# Mutating a minibinder against 3-oxoacyl-[acyl-carrier-protein] reductase

The target was 3-oxoacyl-[acyl-carrier-protein] reductase from Pseudomonadota.

Target sequence: MNNAGISPKSGADGRRAEAWEMPPEEWRRVIDVNLTGAFNCVRALSPGMKAQGKGRIVNIASVAGRTYCDIVGVHYAASKAALIGFTKHLAGELGPYGITVNAIAPGRIDTPMMRGTASTANEAVRLSTPLRRLGQPEEVAATCVFLTSDASAFVTGQVVDVAGGWLMT

Starting binder: GDERVIVTDPDGDFYRIDRIDDDVLRLVVVPVDPDDEDDENVKPKHIINIGSDDEDAEANRAYLDAIFELLIELFS

Modelled complex:
């Protein structure tokens, strides 16, 4: 299951699997990669950051972790929602050591997959978004760089939606 | 495939940006001292967890590329 920038598509006609038909091994794989992977990284690297007394951790979540998104499977949504709780809890644990932990929840972003889709799908996204456009990957990146800079030193435990107002929390 | 780039910020400090681009997409920014030949035990300053290669892969790779390029530009 590669690549169109979408969660595994094991459902009928290449769509995401419905919850009642989702193979259990697909569920386990997505949870393990998306959530356990972030945990393993923090477990391995945070001791070094703690010893330095400073650091910045940014996790890329998704708007699918906050609200219904019809193009992803429930395992993806669950893993991205869990990253939000993971982020907030780690911010509390690591804050005393000068480490901030934040997440970004990207919404409707212009990717190679989106450029290949019908213009009517892109128009629907535009009309449903207060800023009336898709976001760009560089806009997600700019928010990430802010969250890794000293300008954001008092920002921790936050989830920043980068969604053009499509989602407000 | 992993990739490492050494960059220097405007203040003259050196950093190594580790780009992890395998099953997991991640950037790790590590301060380094170019005069310290034993600097392999440097502690990360920034960790950016993006996601997996097989979930939302095109978007996650676009984020990886854009963040990586912007970090390099900020240090140049």
């Amino acid at each position: 299951m590669n690549n169109a920038g979408i969660s595994p598509k094991s459902g009928a006609d290449g769509r995401r699997a419905e919850a009642w038909e989702m193979p259990p091994e697909e569920w386990r794989r997505v949870i393990d990669v998306n959530l356990t992977g972030a945990f393993n990284c923090v477990r391995a690297l945070s001791p070094g950051m703690k010893a330095q007394g400073k650091g910045r951790i940014v996790n890329i979540a998704s708007v699918a972790g906050r609200t219904y998104c019809d193009i992803v499977g429930v395992h993806y949504a669950a893993s991205k929602a869990a990253l939000i709780g993971f982020t907030k809890h780690l911010a509390g644990e690591l804050g005393p050591y000068g480490i901030t932990v934040n997440a970004i929840a990207p919404g409707r972003i212009d990717t190679p997959m989106m450029r290949g889709t019908a213009s009517t799908a892109n128009e629907a996204v535009r009309l449903s978004t207060p800023l009336r456009r898709l976001g760009q990957p560089e806009e997600v990146a700019a928010t990430c760089v802010f969250l890794t800079s000293d300008a954001s030193a008092f920002v921790t435990g936050q989830v920043v939606d980068v969604a053009g107002g499509w989602l407000m929390t | 495939g992993d990739e490492r780039v050494i960059v220097t910020d405007p203040d003259g400090d050196f950093y190594r940006i580790d780009r992890i681009d395998d099953d997991v997409l991640r950037l790790v920014v590590v301060p380094v001292d170019p005069d310290d030949e034993d600097d392999e035990n440097v502690k990360p300053k920034h960790i950016i967890n993006i996601g997996s290669d097989d979930e939302d892969a095109e978007a996650n790779r676009a984020y990886l590329d854009a963040i990586f390029e912007l970090l390099i530009e900020l240090f140049s």

Every structure and every effect on binding described here was predicted by computer, not measured.

## 1. P44Y and H46Q

Mutating the binder with P44Y and H46Q made predicted affinity fall sharply. Loop residue P44 had rested against the target's L45 and M49. H46, on the fourth strand, had touched target R56 and T148 and hydrogen-bonded to the T148 backbone. The model could not place the variant confidently, and either mutation could have been responsible.

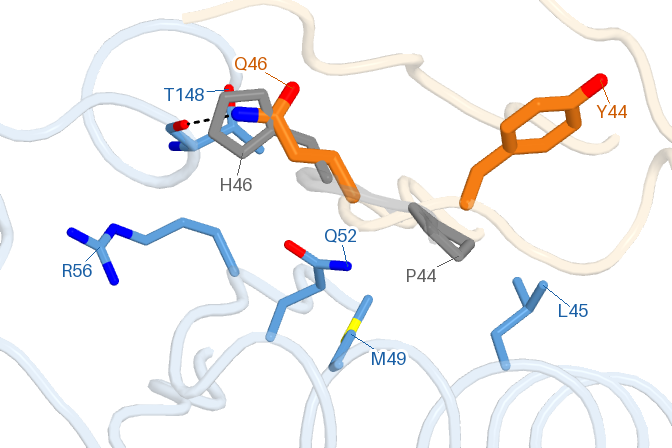
P44Y and H46Q near target L45, M49, R56 and T148, with old side chains in gray, new ones in orange and target residues in blue. In every panel, a dashed line is a polar contact in that particular model; the text follows the consensus of the predictions, so the two can differ.

## 2. I48W

I48W was predicted to be very harmful. The isoleucine, also on the fourth strand, had fitted against the target's C144 and T148. No reliable pose emerged with tryptophan, whose rings were probably too large for that space.

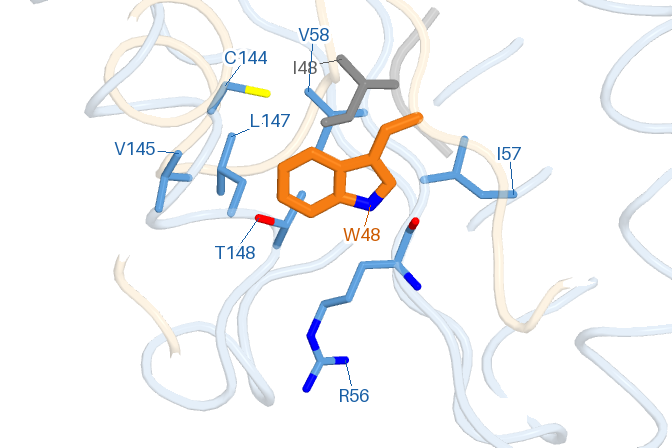
I48W laid onto the earlier design's pose, beside target C144 and T148.

## 3. A62L and L70R

With A62L and L70R together, predicted affinity rose, and the variant became the working design. Both sit on the binder's helix. A62 had touched only the target's P137, while the longer leucine also reached T111. Arginine at 70 retained leucine's contacts with target A142 and V145, presumably through its hydrocarbon stem, but gave up A141. Binder I47 also picked up target C41. Broader packing may explain the gain, though neither mutation was tested alone.

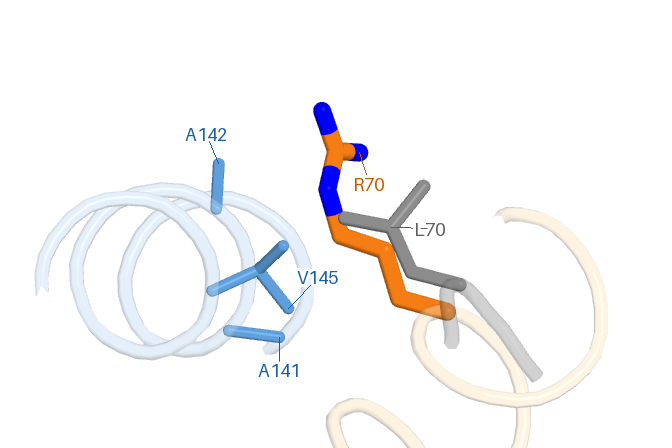
L70R beside target A141, A142 and V145.

## 4. V28W

V28W left the binder less likely to bind, by the model. On the third strand, tryptophan touched the target's L45 just as valine had. Nearby, however, binder K43 lost its packing on target Q52, P44 lost M49, and H46 lost its hydrogen bond to T148. Binder K45 also drew near the like-charged target K54. The bulky ring seems to have unsettled its neighbors.

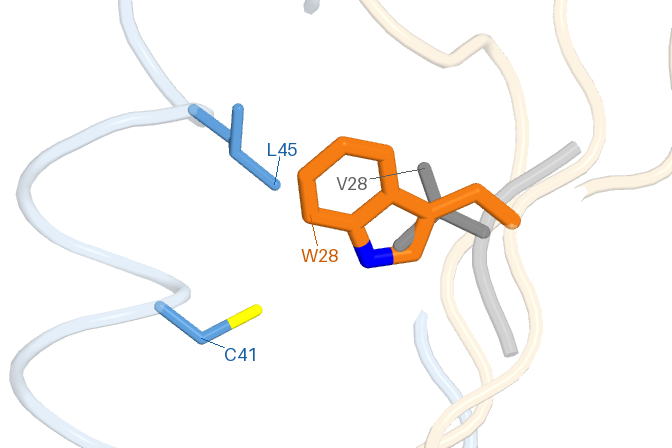
V28W with target C41 and L45.

## 5. R26K and I67V

Predicted affinity decreased with R26K and I67V. On the third strand, lysine still lay against the target's C41 but lacked arginine's hydrogen bond to the G37 backbone. On the helix, the smaller valine kept both of isoleucine's target partners, A141 and C144. The missing bond is a plausible cause, although looser packing at 67 could have contributed.

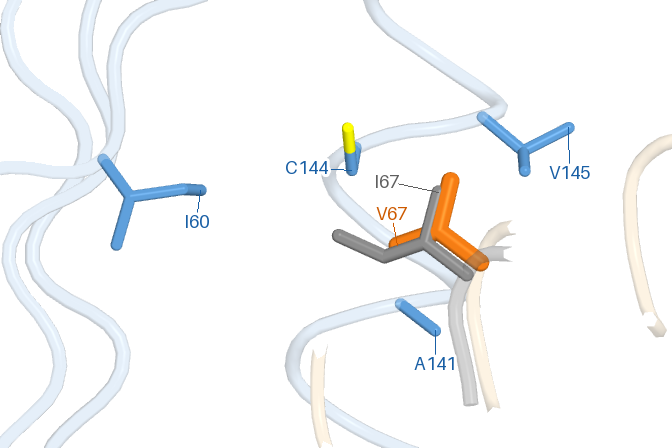
I67V facing target A141 and C144.

## 6. H46G

H46G brought a large predicted loss. Histidine's packing and hydrogen bond with the target's T148 vanished, glycine only grazed target M49 and R56, and binder P44 slipped off M49. Glycine also favors strands poorly, so it may have loosened a segment that paired with the target's own strand.

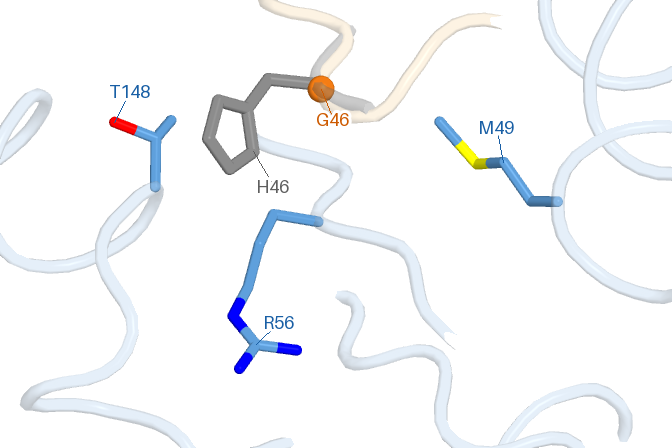
H46G near target M49, R56 and T148.

## 7. Y63D

By the model, Y63D made binding far less likely. This helix tyrosine had nestled among the target's I60, P106, I109, P137 and V140, and with aspartate no dependable pose was found. Burying a negative charge among those nonpolar side chains would probably be costly.

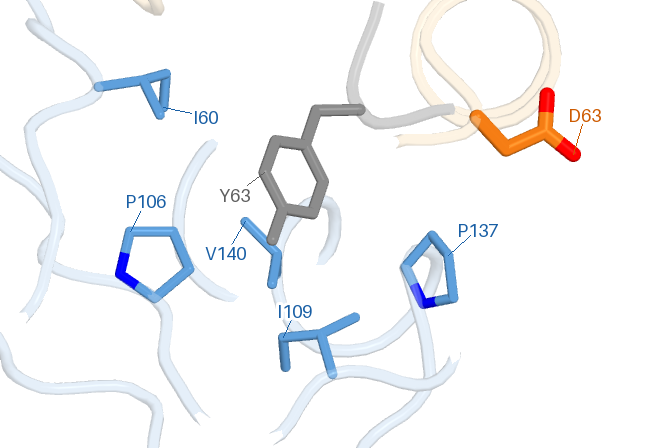
Y63D laid onto the earlier design's pose, among target I60, P106, I109, P137 and V140.

## 8. Y63V

Y63V was predicted to be harmless but offered no gain, so tyrosine stayed. Valine reached only P137 and V140 of the target's pocket, while binder E58 formed hydrogen bonds to target T111 and the M113 backbone, perhaps compensating. Taken with the aspartate result, this suggested that nonpolar character mattered more here than an aromatic ring.

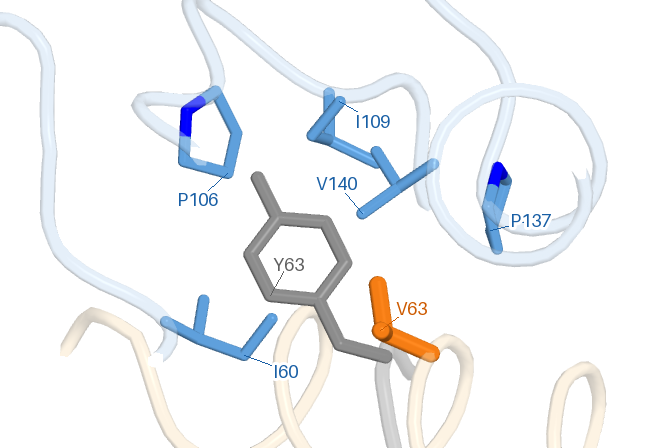
Y63V among target I60, P106, I109, P137 and V140.

## 9. R26S

Predicted affinity fell with R26S. Arginine had bonded to the target's G37 backbone and leaned on C41, whereas serine, probably too short, made no lasting target contact. As in the lysine variant, binder N49 gained contact with C41, but that did not rescue the design.

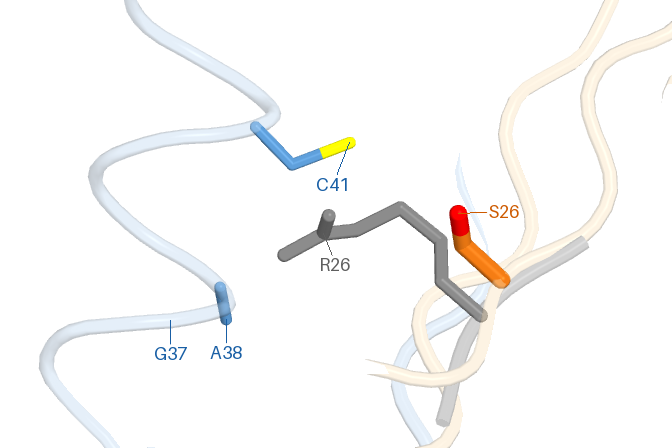
R26S near target G37, A38 and C41.

## 10. K43P

K43P gave a predicted gain and joined the working design. Proline kept lysine's packing against the target's G48 and Q52. A backbone hydrogen bond to Q52 was absent from this model, as was binder V28's contact with target L45, so the contacts did not explain the improvement. A proline next to P44 may have stiffened the loop in a useful shape.

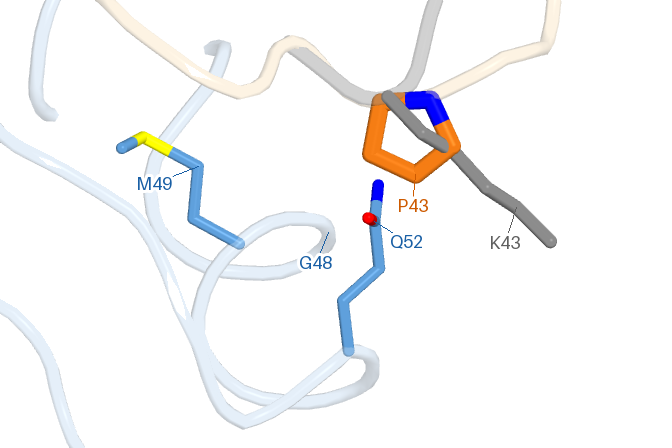
K43P beside target G48 and Q52.

## 11. K45R, H46I and N60Q

Combining K45R, H46I and N60Q increased predicted affinity, and all three were carried forward. R45 preserved lysine's backbone pairing with the target's R56 and also touched K54, despite their like charges. I46 still packed against target T148 but gave up histidine's hydrogen bond and its R56 contact. On the helix, Q60 brushed target N34, Y76 and K80, where asparagine had made no stable contact. Elsewhere, binder D23 gained a salt bridge to target R29, and binder S52 lost a hydrogen bond to N34.

No single mutation could be credited, but histidine was evidently replaceable at 46. Unlike glycine, isoleucine suits a strand and has a side chain to pack with.

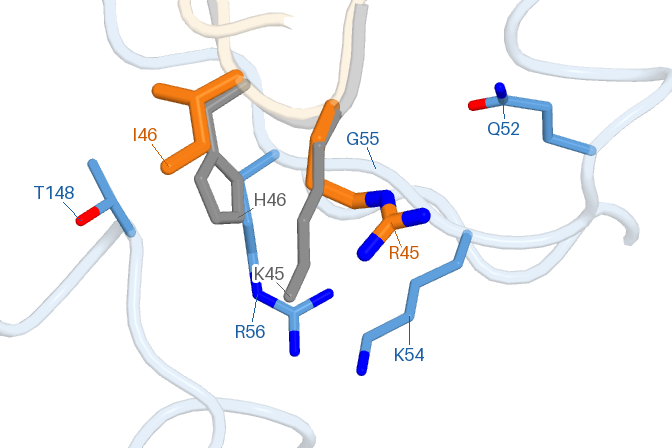
K45R and H46I near target K54, R56 and T148.

## 12. D54E

Predicted affinity held about level with D54E, which was not kept. The loop aspartate had no consistent target partner, while the longer glutamate formed a salt bridge with the target's R29. That arginine already paired with binder D23, so a second partner may have added little.

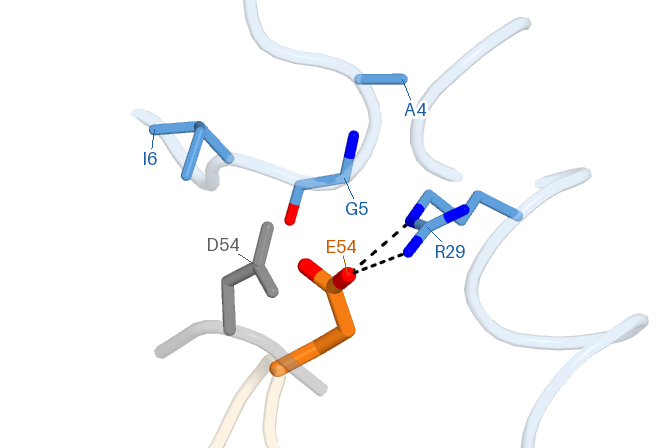
D54E near target R29.

## 13. P43T and G51M

P43T with G51M was predicted to be neutral, leaving the working design unchanged. Threonine kept proline's packing on the target's G48 and Q52, without the backbone hydrogen bond to Q52 seen in the working design. In another loop, G51 had only skimmed target V33 and N34. Methionine settled against N34, G37 and A38, but binder S52 lost its backbone bond to N34. Gains and losses may have canceled.

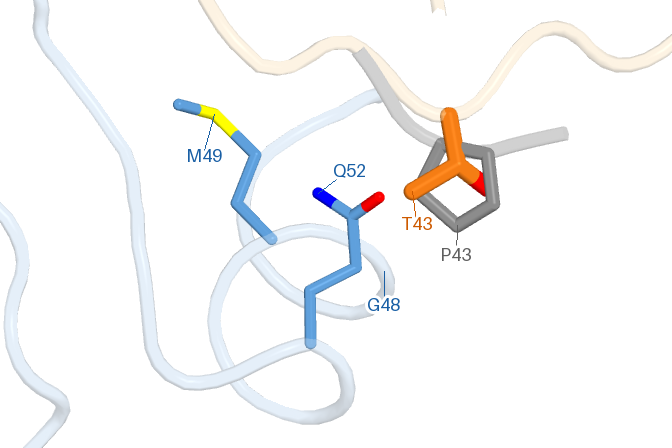
P43T beside target G48 and Q52.

## 14. D56E

D56E left the binder about as likely to bind, by the model, and was set aside. This loop residue traded the target's M113 for Y76. Binder D23 lost its salt bridge to target R29 and S52 its backbone bond to N34, which suggested that neither link was essential.

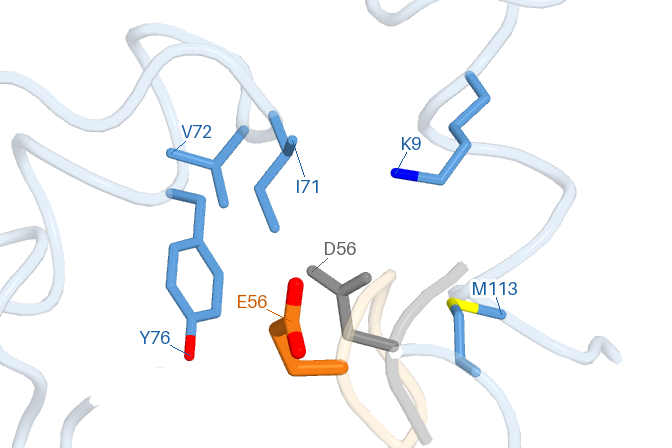
D56E near target Y76 and M113.

## 15. V24P

V24P brought no clear predicted gain or loss and was not adopted. The loop valine had made glancing contact with the target's V33, while proline packed against G37. Binder R26 lost its hold on both G37 and C41. The new packing may have offset this, so R26's contacts appeared to be replaceable in some settings.

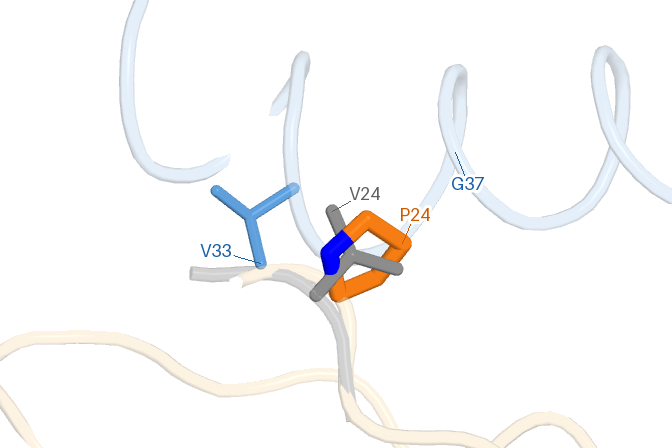
V24P near target V33 and G37.

## What this target wants from a binder

The best design came from round 11. It carried K43P, K45R, H46I, N60Q, A62L and L70R, and had a confidently modelled interface and much higher predicted affinity than the starting binder.

Final binder: GDERVIVTDPDGDFYRIDRIDDDVLRLVVVPVDPDDEDDENVPPRIIINIGSDDEDAEAQRLYLDAIFERLIELFS

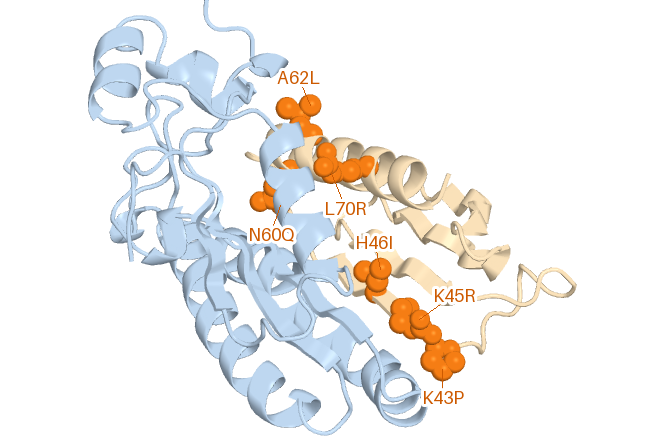
The whole final complex, with the target in pale blue, the binder in pale orange and side chains that differ from the start as orange spheres.

The predictions favor a binder strand, residues 45 to 49, that pairs backbone to backbone with the target's R56, V58 and I60. Along it, they favor a side chain at 46 that packs on target T148, and isoleucine-sized nonpolar residues at 47 and 48. Prolines at 43 and 44 suit the approach past target L45 to Q52, and arginine is preferred at 26, near target G37 and C41.

On the binder's helix, the model favors a nonpolar residue at 63, either tyrosine or valine, facing target P137 and V140. I67 covers target A141 and C144, and leucine at 62 with arginine at 70 helped as a pair.

The predictions argue against tryptophan at 28 or 48, glycine at 46, aspartate at 63 and serine at 26, as well as the pairs P44Y with H46Q and R26K with I67V. Lengthening the acidic loop residues at 54 or 56 offered no predicted benefit.